Researcher: The target is an AcrR family transcriptional regulator from Leifsonia. Its site is a largely hydrophobic surface of helices and loops, and the binder is an 84-residue minibinder.

Target: MSTVDGASRRTRSQTTAAIESAAVALVNELGYDAVTVDMICERAGVSQRTFFNHFKTKDAAVIGSAGPGVDQQFAREFIVAHGPLLPDAFRLVQLPQVVAPQEMAARLRAVGSHPELMARQMQRFTLIEAEITDILRLRLLNENPETDETTRQEQAKLLASILAGLFRYLAETTTRTGATAPVSPDRVAELLRGLGVPLI

Starting binder: DEELKDLVIEMVVMAYPYDPILGAFLYFNAPYLIYFVNGNRDRIRKIAENTLEFVEESEEDEENKETKEELKEILKKILKKLDE

Here is the predicted structure of the unmutated complex.
Amino acid sequence: MSTVDGASRRTRSQTTAAIESAAVALVNELGYDAVTVDMICERAGVSQRTFFNHFKTKDAAVIGSAGPGVDQQFAREFIVAHGPLLPDAFRLVQLPQVVAPQEMAARLRAVGSHPELMARQMQRFTLIEAEITDILRLRLLNENPETDETTRQEQAKLLASILAGLFRYLAETTTRTGATAPVSPDRVAELLRGLGVPLI
Amino acid sequence: DEELKDLVIEMVVMAYPYDPILGAFLYFNAPYLIYFVNGNRDRIRKIAENTLEFVEESEEDEENKETKEELKEILKKILKKLDE
Repeated sequence: MSTVDGASRRTRSQTTAAIESAAVALVNELGYDAVTVDMICERAGVSQRTFFNHFKTKDAAVIGSAGPGVDQQFAREFIVAHGPLLPDAFRLVQLPQVVAPQEMAARLRAVGSHPELMARQMQRFTLIEAEITDILRLRLLNENPETDETTRQEQAKLLASILAGLFRYLAETTTRTGATAPVSPDRVAELLRGLGVPLI
Repeated sequence: DEELKDLVIEMVVMAYPYDPILGAFLYFNAPYLIYFVNGNRDRIRKIAENTLEFVEESEEDEENKETKEELKEILKKILKKLDE
């Protein structure tokens, strides 16, 4: 990591955090449209070159590296695992890294303040769904190599849609039939077992 | 309604140390809830009610006891605010 702006030296992680914090603060202070990459760089104490080594756009810096994603290590384990398919698939979604409460609050306020930022966060979900579909396909290939690829792709898409429905069910506030808790992999397994859904 | 936005943000922030999966769910939905806060009052109510039920039915753990009670307090404030 190159040294930026004088005597201080930062790790890559510290530089990422400084850029994110600056971007979030500026959006909250000035509004999304007024904030430029130059302003973020000045606030964070980094060069534009350093900024672009960490983020492709100002939007990426505001949304942050801790946003939703696929847990790549768990995905590798999931592909070769045996067990309840859909409850385990629930864990593929990478949880945001724990950050200071004030930083998380500031980021939520910034992302929730402007339609372009909100829309980019939602677009991120679409990319994650496509990646999860591919992972599910690989798990199905490992479990049943003799299934033809067209059928396997259809199964993967169906399972991804069911998973998305489970996330929507747990996130929405409609009255739950037979449900006792909104979130838990163990609870998801219990509910599916009670419905007699043999997902392996 | 800035007060409701702030309460929704507090709910997400406190949910993370209590239950990271719950926190992630709330985190991903929060920008939409905040941007359309007035149009989402019914949705926010349902989320708060379901989350409170989840927290109350979960077994208590010494590591998360304090965060559990703080999250319950925030959820009750949300519900009270929505009854205004």

Modeller: The structures and binding outcomes here are all predictions, with no affinity measurements behind them.

Researcher: With the starting binder as the current lead, what do Tyr27→Met in helix 2 and Asn50→Val in helix 3 do?

Modeller: Predicted binding is greatly reduced. Binder Tyr27 lies against target Pro96, Met104 and Leu108, and binder Asn50 against target Arg176. The mutant cannot be placed reliably, so its contacts are unknown.

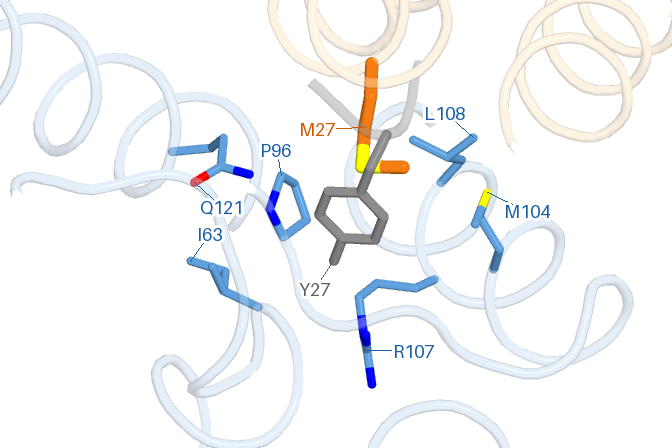
Tyr27→Met near target Pro96, Met104 and Leu108, with the old side chain gray, the new one orange and target residues blue. Here and below, any dashes link polar atoms that lie close in one sampled model; some don't hold up in repeat predictions, and the text doesn't count them.

Researcher: And Phe28→Tyr with Ala30→Pro, both in helix 2?

Modeller: This mutant is far less likely to bind, by the model. Originally the phenylalanine meets target Pro68 and Phe125, and the alanine target Leu108; the new arrangement is uncertain. Proline may disrupt the helix, or the hydroxyl may suit its nonpolar surroundings poorly.

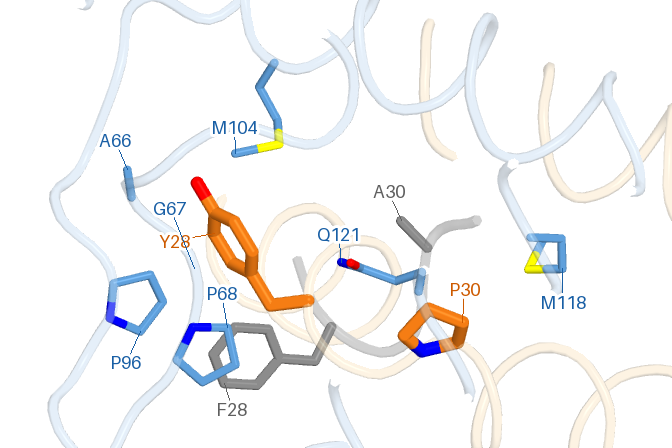
Phe28→Tyr and Ala30→Pro near target Pro68, Pro96 and Met104.

Researcher: What about Tyr27→Leu with Asn50→His?

Modeller: Predicted affinity is much lower, and no dependable binding geometry emerges. Leucine may not fill the tyrosine's space between target Pro96, Met104 and Leu108, though the edit beside target Arg176 could also matter.

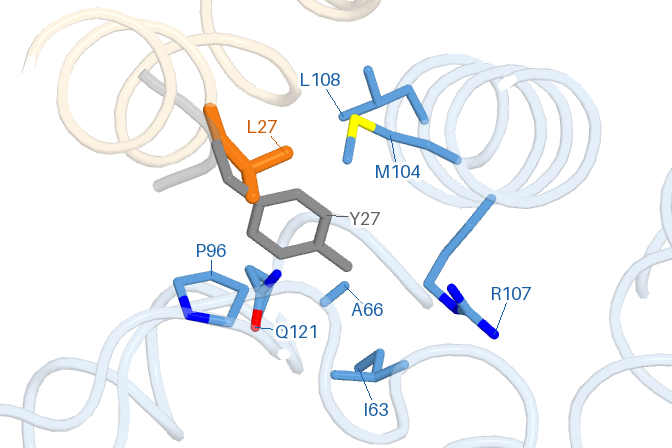
Tyr27→Leu near target Pro96, Met104 and Leu108.

Researcher: Ile47→Thr, in helix 3?

Modeller: Predicted binding is essentially unchanged. The binder shifts, but neither side chain holds a consistent target contact. Isoleucine stays.

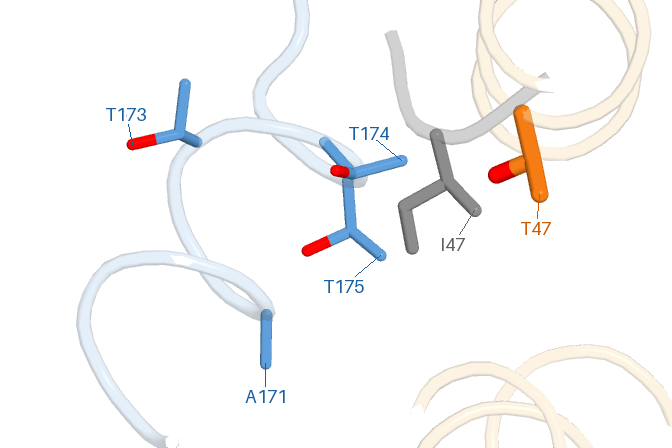
Ile47→Thr near target Thr174 and Thr175.

Researcher: How about Pro31→Gln in helix 2 with Glu53→Lys in helix 3?

Modeller: The pair is predicted to impair binding. Binder Pro31 rests against target Leu108 and Val111, while binder Glu53 has no lasting partner. The mutant's placement is uncertain, but polar glutamine plausibly suits that hydrophobic patch less well.

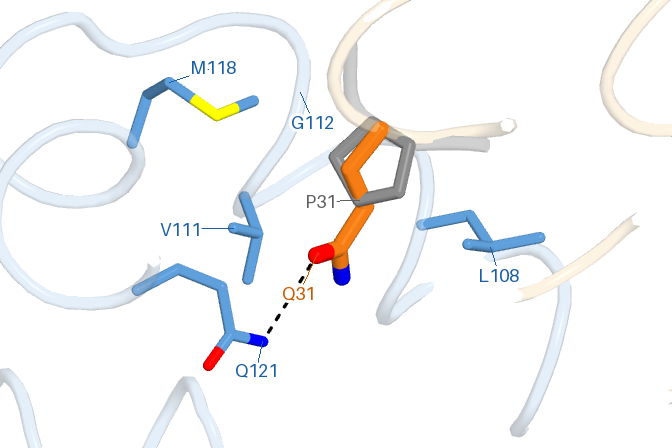
Pro31→Gln near target Leu108 and Val111.

Researcher: And Glu53→Met alone?

Modeller: Predicted affinity is about the same, and the edit is dropped. Neither residue engages the target steadily.

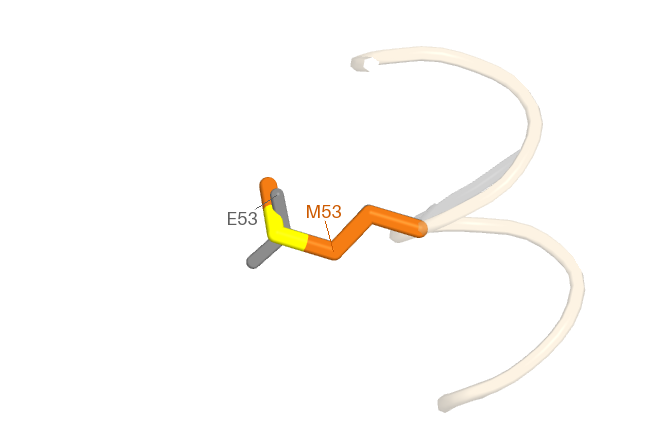
Glu53→Met, with the old binder overlaid on the new pose and no target residue close enough to draw.

Researcher: What happens with Ile21→Leu in helix 2 and Asn50→Arg?

Modeller: Predicted binding is roughly unchanged. Binder position 21 trades target Leu95 and Val183 for Ser184 and Pro185. Position 50 leaves target Arg176 and only grazes Pro182 and Thr180. Binder Tyr35 gains a backbone hydrogen bond with target Gly112, but the starting binder remains the current lead.

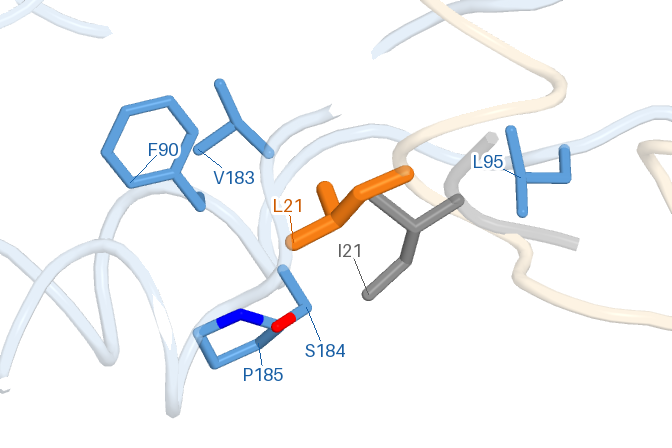
Ile21→Leu near target Leu95, Ser184 and Pro185.

Researcher: And Ile21→Tyr?

Modeller: Predicted binding is improved, and this mutant becomes the current lead. Tyrosine keeps isoleucine's contact with target Leu95 and, in place of Val183, reaches Ser184 and Pro185. Its larger ring seems to bridge two loops where leucine reaches only one.

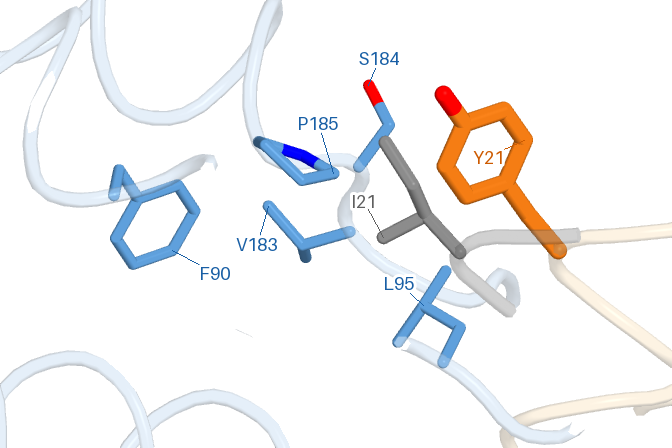
Ile21→Tyr near target Leu95, Ser184 and Pro185.

Researcher: What about Tyr27→Leu with Phe28→Met?

Modeller: Together they are predicted to diminish binding sharply. Leucine retains target Pro96 and Leu108 but loses Met104, while methionine keeps target Pro68 and Phe125. Broad, rigid rings probably fill this surface better, though neither edit is isolated.

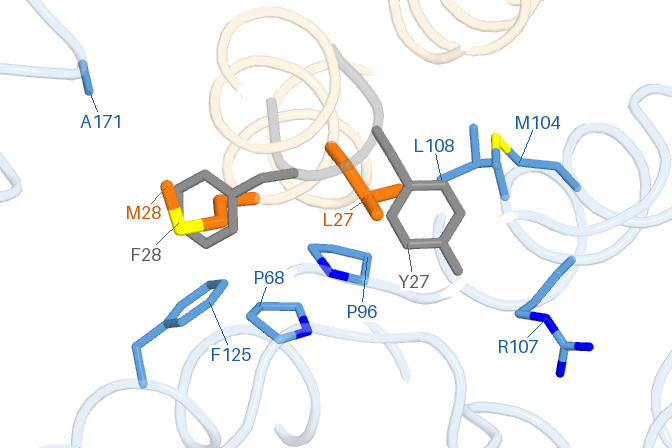
Tyr27→Leu and Phe28→Met near target Pro68, Pro96, Leu108 and Phe125.

Researcher: Val13→Lys in helix 1 with Phe54→Trp in helix 3?

Modeller: Predicted affinity is lower. Valine touches target Pro101, Met104 and Ala105; lysine keeps only Pro101, perhaps because charge suits this nonpolar patch poorly. Binder position 54 moves from target Ala181 and Pro182 to Thr174 and Thr175, and binder Phe25 loses target Thr175, so either edit could be responsible.

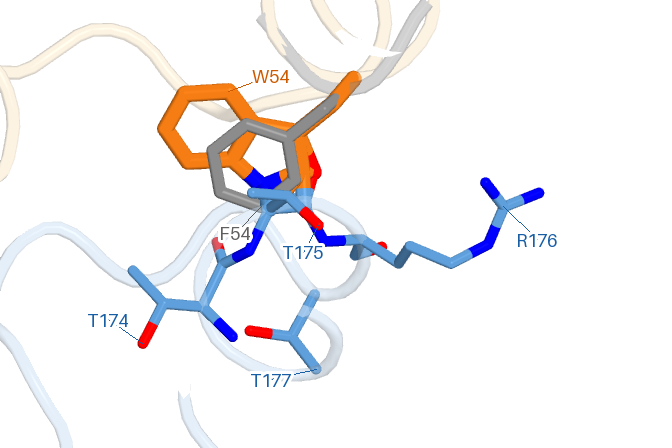
Phe54→Trp near target Thr174 and Thr175, with the old binder overlaid on the new pose.

Researcher: And Phe54→Met alone?

Modeller: Predicted binding is about unchanged, so phenylalanine stays. Methionine gives up target Ala181 and Pro182 without finding a stable replacement, suggesting those contacts contribute little.

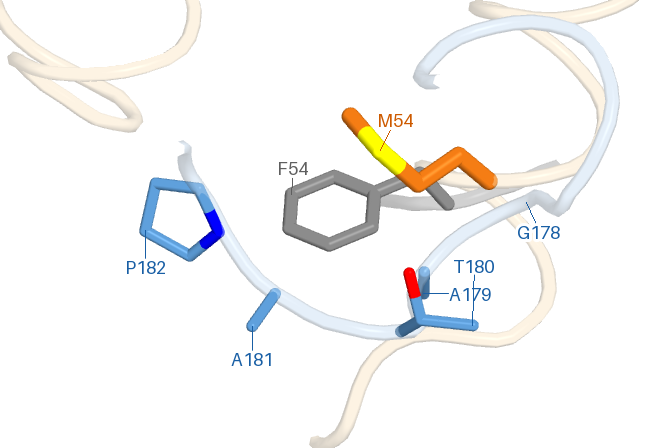
Phe54→Met near target Ala181 and Pro182.

Researcher: What do Tyr16→Ile in helix 1 and Glu57→Asn in helix 3 do?

Modeller: The mutant is more likely to bind, by the model, and becomes the current lead. Tyrosine touches target Pro96, Val98 and Met104 and hydrogen-bonds to the Pro96 backbone. Isoleucine loses that bond but lies along target Pro96, Gln97 and Val98, where its compact shape may fit better. Position 57 has no steady contact either way. The binder shifts, its Tyr27 gaining target Gly67 and Pro68, while its Phe25 loses target Thr175 and its Pro31 loses target Leu108.

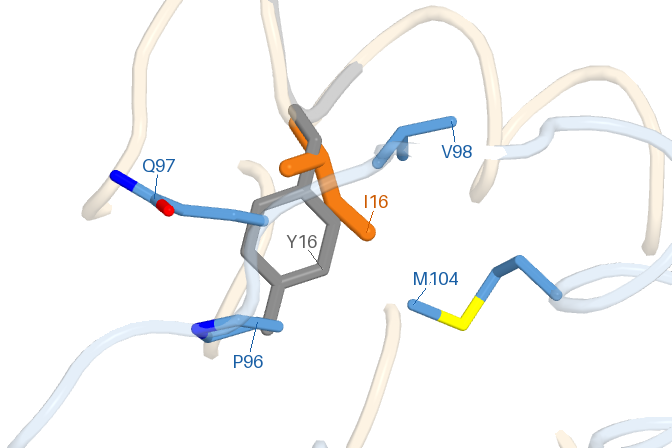
Tyr16→Ile near target Pro96, Gln97 and Val98, with the old binder overlaid on the new pose.

Researcher: Ala24→Arg with Asn29→His, both in helix 2?

Modeller: Predicted binding is reduced. Alanine sits against target Pro96; arginine reaches Leu95 and Val98 and hydrogen-bonds to the backbone of Leu95 and Pro96. Binder position 29 moves from target Thr174 to Ala181. As the binder shifts, its Phe54 gains target Ala181, but its Ile16 loses target Pro96 and Gln97. The new hydrogen bonds may not repay the disturbed packing.

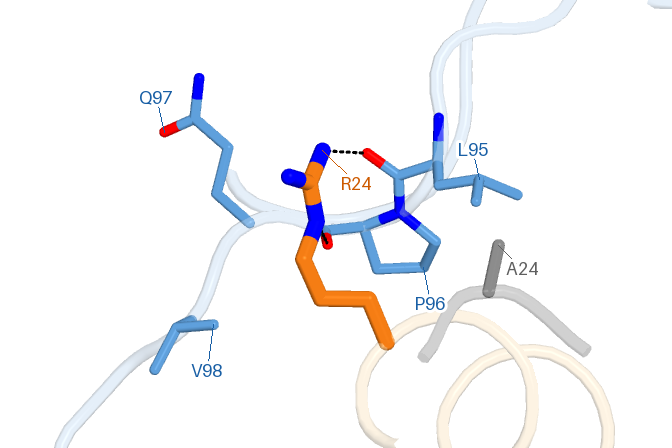
Ala24→Arg near target Leu95, Pro96 and Val98.

Researcher: How about Tyr32→Phe and Tyr35→Lys, further along helix 2?

Modeller: Predicted affinity is far lower. Binder Tyr35 covers target Gly112 through Pro115 plus Met118, with a backbone hydrogen bond to Gly112; lysine retains only Pro115. Binder position 32 swaps target Met118 for Thr175. Binder Ala24 and Tyr27 gain target Leu95, and Tyr27 hydrogen-bonds to target Gln121, but binder Ile16 and Tyr21 lose loop contacts. Losing the broad ring at 35 is a plausible cause, though not an isolated one.

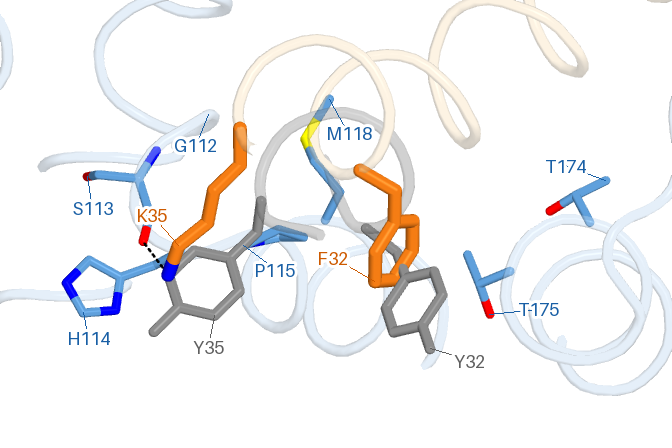
Tyr35→Lys and Tyr32→Phe near target Gly112, Pro115, Met118 and Thr175.

Researcher: Ile16→Phe, together with Arg43→Lys in helix 3?

Modeller: These edits are predicted to impair binding severely. The binder shifts, and phenylalanine keeps target Pro96 but trades Gln97 and Val98 for Met104. Lysine loses arginine's contact with target Thr174. A ring at 16 may follow the loop less well, although the loss at 43 could also count.

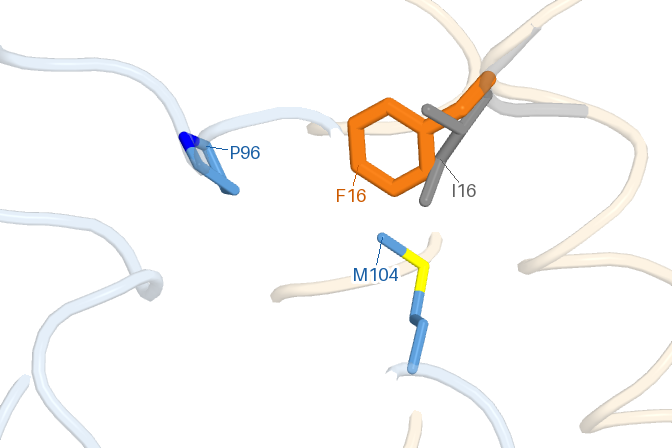
Ile16→Phe near target Pro96 and Met104, with the old binder overlaid on the new pose.

Researcher: And Tyr21→Asn with Tyr32→His?

Modeller: This mutant is less likely to bind, by the model. Binder Tyr21 spans target Leu95 and Pro185, whereas asparagine only brushes Pro182 and Ser184, probably being too short and polar to bridge the loops. Histidine loosens the contact with target Met118 and skims Thr175. Binder Ala24 trades target Pro96 for Leu95, and contacts with target Gln97 and Gly67 disappear.

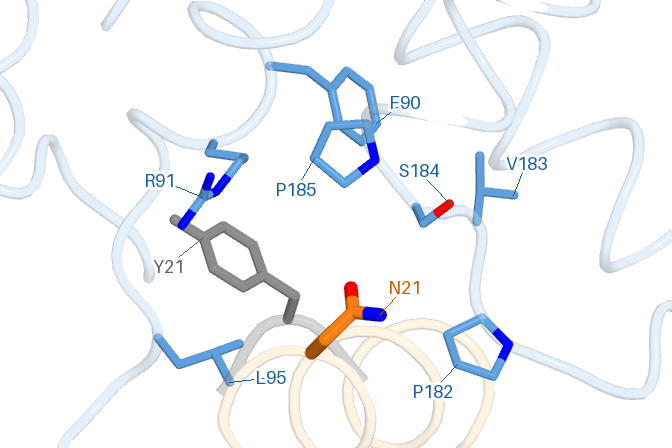
Tyr21→Asn near target Leu95, Pro182, Ser184 and Pro185.

Researcher: What about Phe25→Met with Tyr32→Gln, both in helix 2?

Modeller: The pair is predicted to boost binding and is kept in the current lead. Phenylalanine lies on target loop residues Thr180, Ala181 and Pro182. With the binder shifted, methionine reaches target Phe167, Leu170, Ala171, Thr174 and Val183, while glutamine only grazes target Met118. Binder Ile16 gains target Met104, though contacts with target Gly67 and His114 go. Flexible methionine plausibly nestles against the hydrophobic helix face, but the credit belongs to the pair.

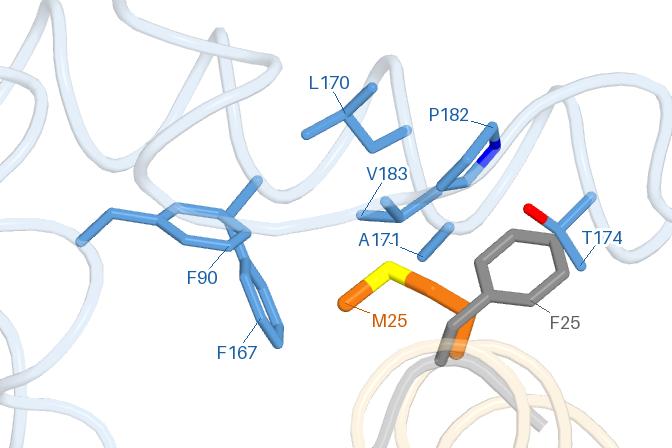
Phe25→Met near target Phe167, Leu170, Ala171 and Val183.

Researcher: Which design comes out best overall?

Modeller: That mutant, carrying Tyr16→Ile, Ile21→Tyr, Phe25→Met, Tyr32→Gln and Glu57→Asn. Its predicted affinity is far higher than the starting binder's, and its interface is modelled with confidence.

Its sequence: DEELKDLVIEMVVMAIPYDPYLGAMLYFNAPQLIYFVNGNRDRIRKIAENTLEFVENSEEDEENKETKEELKEILKKILKKLDE

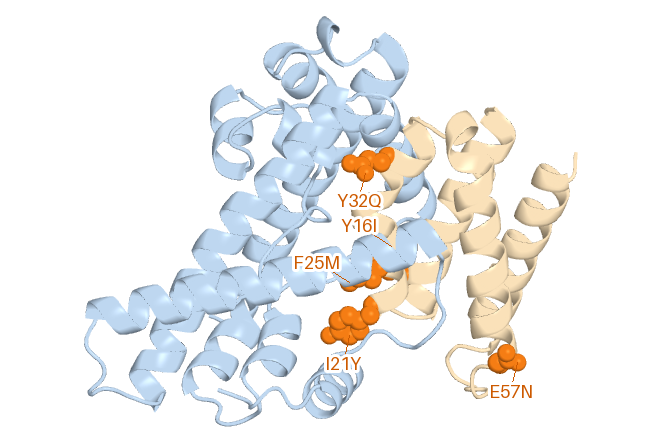
The final complex, with the target pale blue, the binder pale orange and side chains that differ from the start as orange spheres.

Researcher: So what does this target want from a binder?

Modeller: The predictions favor broad hydrophobic packing from helices 1 and 2. On helix 1, aliphatic Ile9, Val12 and Val13 cover the target helix around Ala105 and Leu108, and Ile16 follows the target's Pro96 loop. Acidic binder Glu2 and Asp6 form salt bridges with target Arg109.

On helix 2, they favor a loop-bridging tyrosine at 21, small alanine at 24, flexible methionine at 25, proline at 31, and aromatic rings at 27, 28 and 35. Position 32 need not be aromatic, and single edits at 47, 53 and 54 in helix 3 make little difference.

They disfavor mutants that remove those rings, put charge at 13, 24 or 35, or introduce proline at 30, although these warnings all rest on paired edits. Extra hydrogen bonds do not appear to compensate for lost packing.